# Side-chain edits at the interface of a minibinder with bacterial ATPase P

The target is ATPase P from bacteria, and the sequence used here may represent a single domain. The site comprises an exposed β-strand edge and the helices and loops around it, where lysines lie among aliphatic and aromatic side chains.

Target sequence: MIQLNIPGNADAVIKNVVFDMNGTIAEDGIITDSVVQLLNELSKKVNIYVITSDTFGTASESVKDLIKCKLYIIKGKNSAEKKKDIVYKLGYSETVVIGNGHNDYAMFKQGFIGIGIMGVEGLSLKAALHCDIIIGKIEDAINLLLKPKRLIATLRY

Starting minibinder, 65 residues: GLRLNLPDGYRAIVVEENGLPWIRFAYKGRRHELLVEDYDKLSDDEVEEIGREYFNSVKRAVDRR

The two are predicted to dock like this:
Amino acid sequence: MIQLNIPGNADAVIKNVVFDMNGTIAEDGIITDSVVQLLNELSKKVNIYVITSDTFGTASESVKDLIKCKLYIIKGKNSAEKKKDIVYKLGYSETVVIGNGHNDYAMFKQGFIGIGIMGVEGLSLKAALHCDIIIGKIEDAINLLLKPKRLIATLRY
Amino acid sequence: GLRLNLPDGYRAIVVEENGLPWIRFAYKGRRHELLVEDYDKLSDDEVEEIGREYFNSVKRAVDRR
């Protein structure tokens, strides 16, 4: 778990981090070695959840082979509401959500902290309206959690 | 929780965490977990088939390396 004592906010304990896969932890279908290493370092502190609709390709293989995480393969309609429901059931007040896509907007509204990734696929404006932080590189977003003084400095009043 | 028979003598368990059902197993030193969508609507045999399919997918990914 990660302890967050943010001045001007209620104290929080982060137990879970939910990542969307494509456009967030994966670029052009690839999760880089540095991202794999950072995710596995983070998994020592929190439960990592990866949400994807893709069951094939290099990024999916990295999740299955190299990354210590819990996988949700989401299919069909209502993906935004399904993502929100997962975050709710995990304990939304203890969950950070990280994504970039249009279908992430509902889980951003639900999670304790929302981090929008404005990377090579961009960040949906609808999703961005519900983020607390926008970061250009996924490595920097993961490091906000590994080095929570950075996160606290950004979110404090 | 429900125990599942996987290929090649591997076994899994369904665990509930935060009200969510996860198929959990180990393969070559790593723990793997998959959310079972609509678990309450599935028979034990259907859950086992989901587990077997996912295990084979993990095995293929791991064994290619």

All structures and binding changes are computed rather than measured, and reflect how a predictive model judges each variant's interface. Initially, the binder's fourth strand pairs with the backbone of target Leu71, with its third strand and helix touching the surface on either side. Each design is made from, and compared with, the best design so far, and edits are carried forward only where stated.

## 1. E33D

Binder Glu33, in the fourth strand, rests against target Lys70 and shares a backbone hydrogen bond with Leu71. Shortening it to aspartate is predicted to weaken binding greatly, and no reliable complex emerges. Since the charge is conserved, shorter reach or aspartate's lower strand propensity may be responsible.

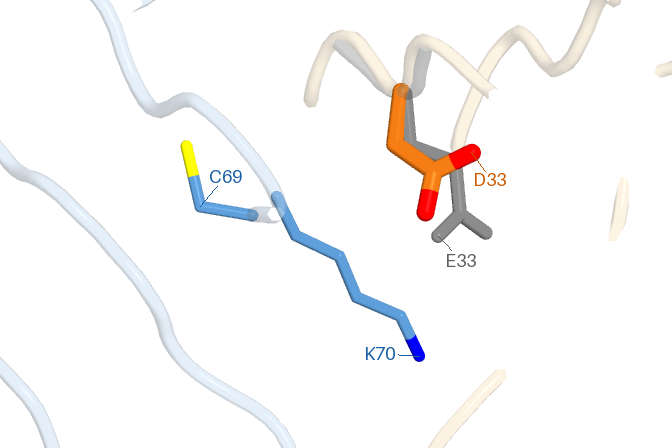
E33D overlaid on the earlier pose, with the old side chain gray, the new one orange, and target Cys69 and Lys70 blue. Only one of the repeated predictions is pictured each time, with dashes for its possible hydrogen bonds; the text counts only contacts that most of the models share.

## 2. L35P/R64N

Binder Leu35, in the fourth strand, bonds to the backbone of target Leu71 and touches Tyr72 and Ile86, while the binder's helical Arg64 pairs with target Glu61. Predicted binding is sharply reduced, and the binder's placement becomes uncertain. Proline lacks an amide hydrogen and probably disrupts strand pairing, although losing the salt bridge could contribute.

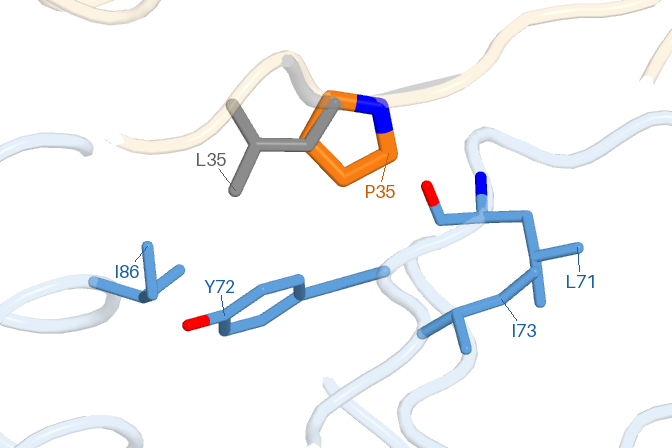
L35P overlaid on the earlier pose, beside target Leu71, Tyr72, Ile73 and Ile86.

## 3. R30K/E33D

Aspartate at binder position 33 is now combined with lysine in place of Arg30, a fourth-strand residue bonded to the backbone of target Asp65. The pair is expected to hurt considerably. No dependable pose results, so conserving both charges is evidently insufficient here.

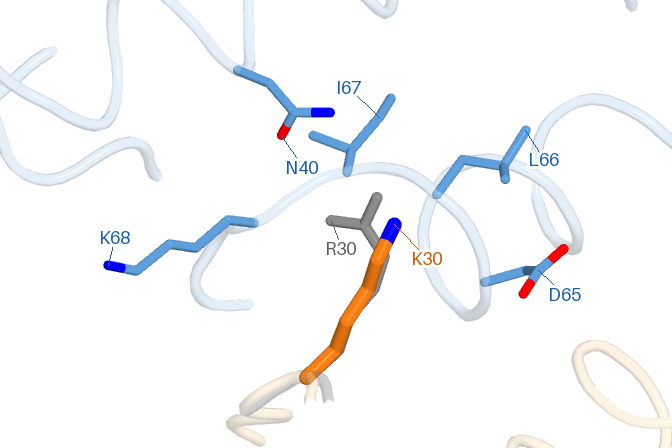
R30K overlaid on the earlier pose, near target Asp65, Leu66 and Ile67.

## 4. L20E/H32F

In the binder's third strand, Leu20 lies against target Ile86, Lys89 and Leu90; in its fourth, His32 bonds to the backbone of target Lys64. These edits are predicted to be very harmful, leaving the complex unresolved. A carboxylate may suit the largely nonpolar patch poorly, and phenylalanine offers no polar side-chain group.

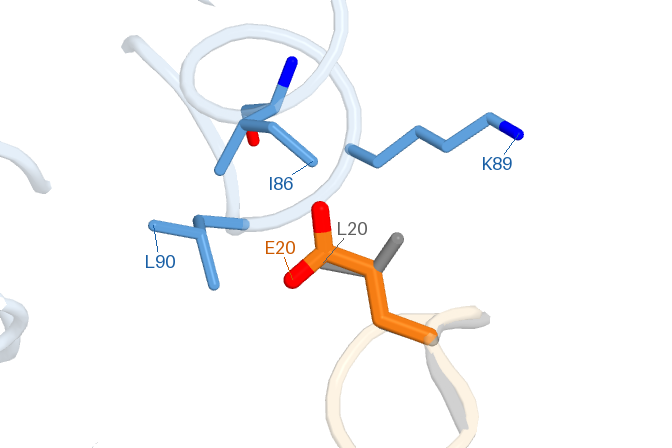
L20E overlaid on the earlier pose, facing target Ile86, Lys89 and Leu90.

## 5. E17L/E33D/L35Y/A61K

Besides binder Glu33 and Leu35, this design alters second-strand Glu17, which forms a salt bridge with target Lys70, and helical Ala61, which touches target Glu61. Predicted binding falls steeply, with no trustworthy arrangement of the chains. E33D alone does likewise, so the other edits cannot be judged.

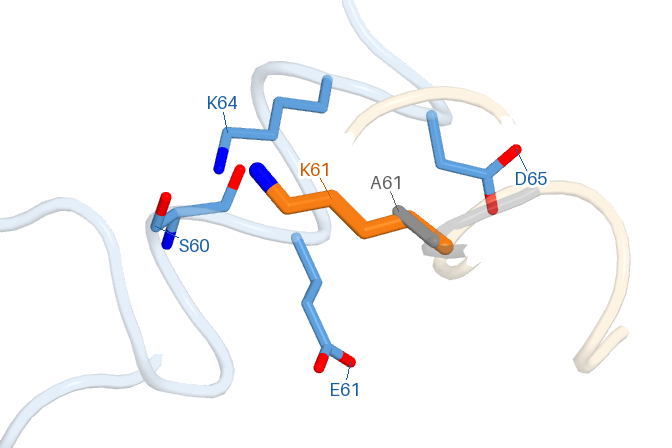
A61K overlaid on the earlier pose, near target Ser60, Glu61, Lys64 and Asp65.

## 6. E17D/L34T/L35F/R64E

Binder Leu34 contacts target Leu71 and Ile73, next to binder Leu35 on the paired strand. Binder Glu17 and Arg64 form salt bridges with target Lys70 and Glu61, respectively. The combination is predicted to weaken binding severely, and its pose is unreliable. Poorer nonpolar packing and repulsion from target Glu61 are both plausible causes.

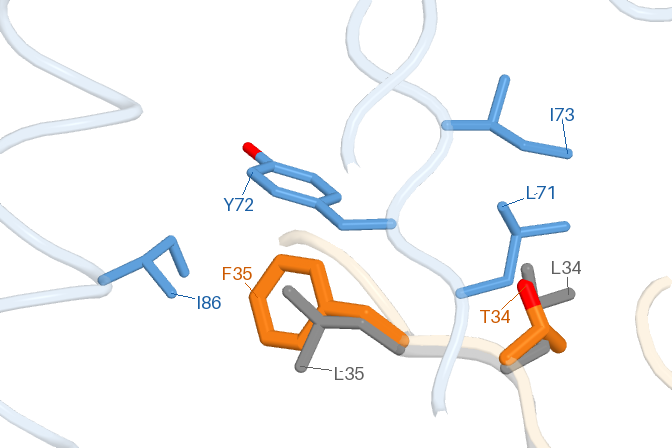
L34T and L35F overlaid on the earlier pose, beside target Leu71, Tyr72, Ile73 and Ile86.

## 7. N18H

Asn18, in a binder loop, hydrogen-bonds to the backbone of target Leu90. With histidine here, predicted binding is greatly improved. His18 lies against Leu90 instead of bonding to it, suggesting that the ring supplies useful packing surface. N18H is carried forward.

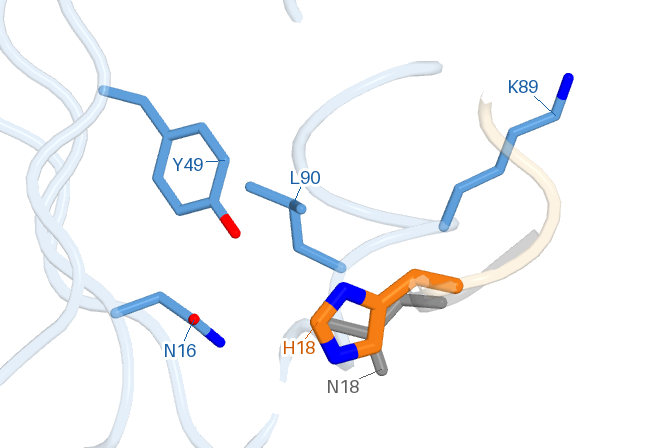
N18H with target Asn16, Tyr49, Lys89 and Leu90.

## 8. E33D

With His18 present, binder Glu33 still touches target Lys70 and pairs with Leu71. Aspartate is again predicted to be very harmful. The binder cannot be placed reliably, so the loop edit apparently does not compensate.

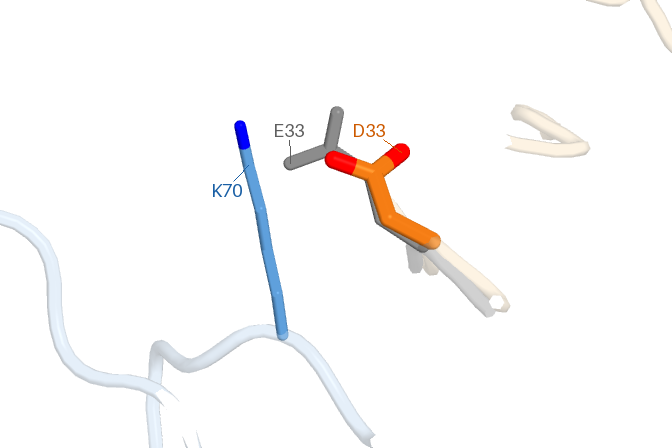
E33D beside target Lys70.

## 9. H32N/E37I/Y54V/R65G

Binder Glu37, just beyond the fourth strand, touches target Tyr72 and forms a salt bridge with Lys82. Binder His32 bonds to target Lys64, helical Tyr54 covers target Lys64, Leu71 and Ile73, and terminal Arg65 meets target Asp65 and Leu66. Replacing them is expected to hurt greatly. No clear pose remains, perhaps because charge pairing and aromatic packing are removed together.

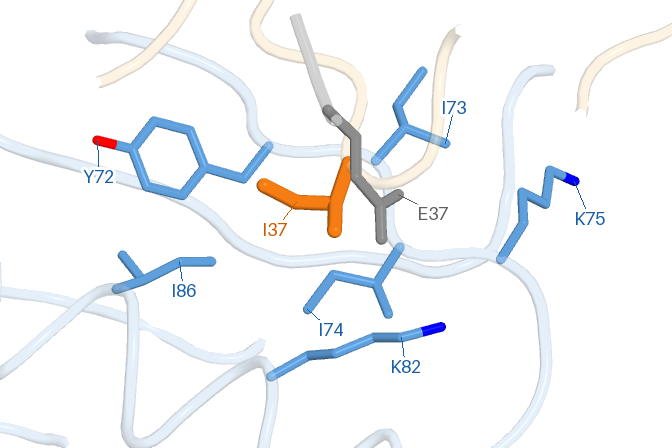
E37I near target Tyr72, Ile74, Lys75 and Lys82.

## 10. R31Q/E33D

Binder Arg31, in the fourth strand, has no persistent target contact, whereas Glu33 meets target Lys70 and Leu71. Together these edits are predicted to strengthen binding, and both are kept. Asp33 preserves the glutamate's contacts, and Gln31 gains none. Only R31Q separates this design from design 8, so it makes the difference when Asp33 is present, although the contacts do not explain how.

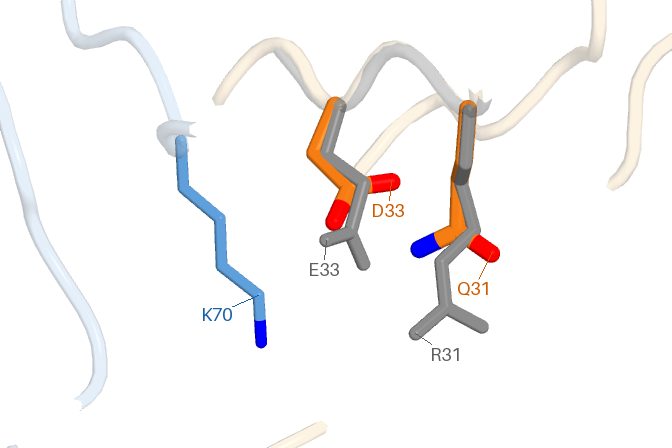
R31Q and E33D with target Lys70.

## 11. G51A

Gly51, in the binder's helix, makes no lasting contact with the target. Predicted binding is essentially unchanged by alanine. The added methyl group also finds no partner, which probably explains its neutrality, and the edit is not retained.

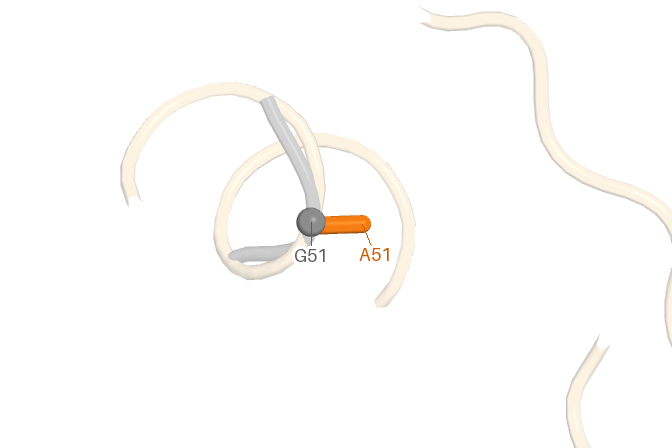
G51A, with no target residue close enough to be drawn.

## 12. E17K/L20T/E37K/R65Y

Binder Glu17 and Glu37 pair with target Lys70 and Lys82, and binder Leu20 touches target Ile86 and Lys89. Binder Arg65 now lacks a regular partner. The edits are predicted to weaken binding markedly, and no credible complex forms. Placing lysines opposite lysines probably causes repulsion, though reduced packing at position 20 may also matter.

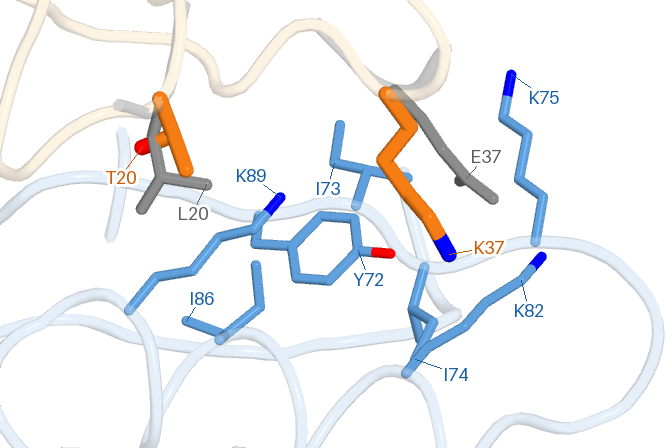
E37K and L20T overlaid on the earlier pose, near target Tyr72, Lys82, Ile86 and Lys89.

## 13. H18N/R30K/E37D/V58A

Binder His18, Arg30 and helical Val58 touch target Leu90, Leu66 and Lys64, respectively, while binder Glu37 meets target Tyr72 and Lys82. This set is predicted to be helpful and is carried forward, including the return to Asn18.

Binder Asp37 keeps the glutamate's partners, contacts target Ile74, and hydrogen-bonds to the backbones of Ile73, Lys75 and Gly76. Binder Lys30 bonds to the backbones of target Val63, Lys64 and Leu66. Binder Leu35 gains backbone pairing with target Ile73, while binder Val36 and Asp38 reach target Phe56 and Lys82, respectively. Asn18 still touches target Leu90, but in the binder's helix Ala58 only grazes target Ser60, and Ala61 leaves target Glu61. The shorter acid and smaller helix residue may let the strands pair further, although no edit is isolated.

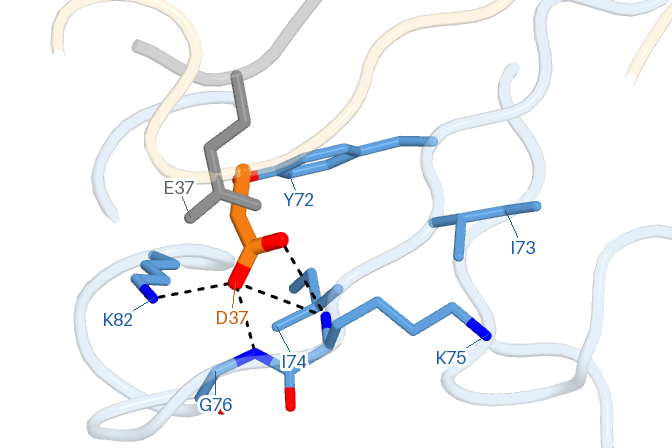
E37D among target Tyr72, Ile73, Ile74, Lys75, Gly76 and Lys82.

## 14. D37L/I50V

Binder Asp37 engages target Lys82 and the stretch from Tyr72 to Gly76, while the binder's helical Ile50 touches target Phe56. Predicted binding is heavily reduced, and the pose becomes doubtful. Leucine, like the isoleucine tried earlier, cannot form the salt bridge, a likely cause even though I50V may share responsibility.

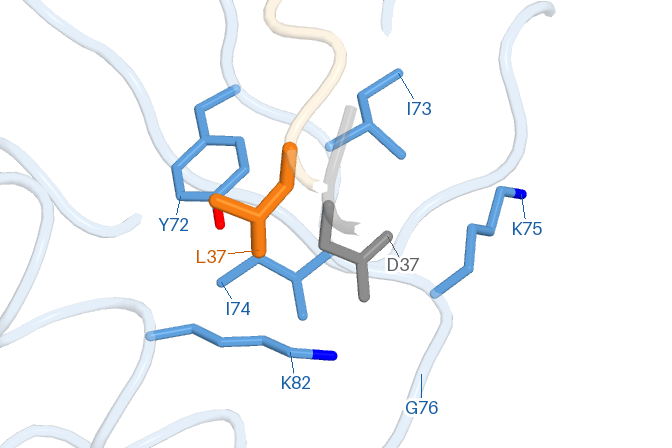
D37L overlaid on the earlier pose, near target Tyr72, Lys75, Gly76 and Lys82.

## 15. D33V

Binder Asp33 now forms a salt bridge with target Lys70, besides pairing with Leu71. Valine is expected to hurt substantially. It retains the packing and backbone bond but loses the salt bridge. Binder Leu34 and Val36 also leave target Phe56, and binder Ser57 replaces Lys30 in bonding to target Lys64. Negative charge therefore seems important here, although the earlier aspartate designs show that it is not sufficient.

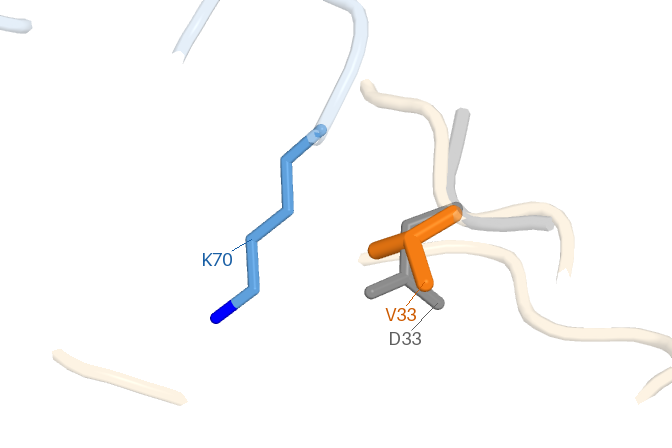
D33V beside target Lys70.

## 16. G19M/R24S

The binder's loop residue Gly19 only brushes target Lys89, and its third-strand Arg24 sits near the like-charged target Lys70. The edits are predicted to be strongly harmful. Neither new residue holds a target contact, binder Asp33 loses its salt bridge, and binder Leu34 and Val36 leave target Phe56, despite some new packing elsewhere. Arg24 may help orient Asp33, or the loop may need glycine's flexibility.

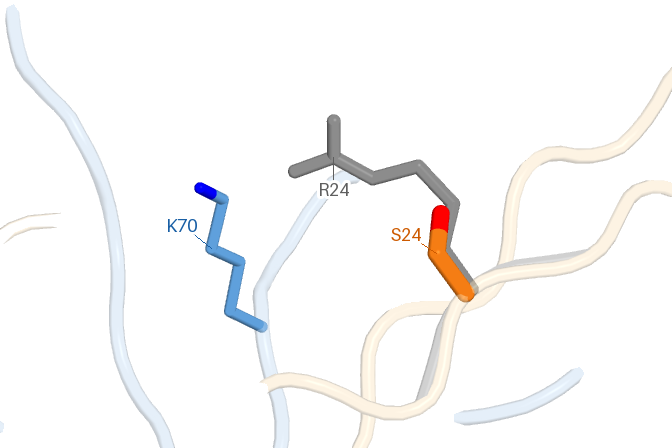
R24S near target Lys70.

## The resulting interface

Design 13 is the best overall, with predicted binding greatly improved over the start. Its net edits are R30K/R31Q/E33D/E37D/V58A.

Final sequence: GLRLNLPDGYRAIVVEENGLPWIRFAYKGKQHDLLVDDYDKLSDDEVEEIGREYFNSAKRAVDRR

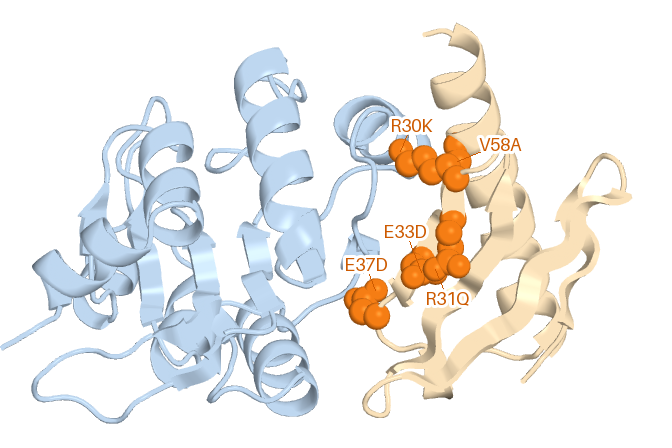
The final complex, with the target pale blue, the binder pale orange, and side chains that differ from the start as orange spheres.

The predictions favor a binder whose strand, through positions 33 to 37, pairs with target Leu71 and Ile73 and carries an acid at each end. Binder Asp33, supported by Glu17, faces target Lys70, while binder Asp37 engages target Lys82 and the nearby loop backbone. Aspartate at 33 is favored only in designs that also contain Gln31.

Around this strand, binder Leu34, Val36 and Tyr54 provide nonpolar cover for target Phe56, binder Leu35 meets target Tyr72, and binder Leu20 meets target Ile86. Basic side chains at binder positions 30, 64 and 65 complement the backbone and acids around target Glu61 and Asp65.

The predictions argue against nonpolar residues at binder positions 33 and 37, lysines facing target lysines, proline in the paired strand, and polar replacements for the packing leucines, although most of this evidence comes from combined edits. They also counsel care with residues such as binder Gly19 and Arg24, which may support the interface without making favorable contacts of their own.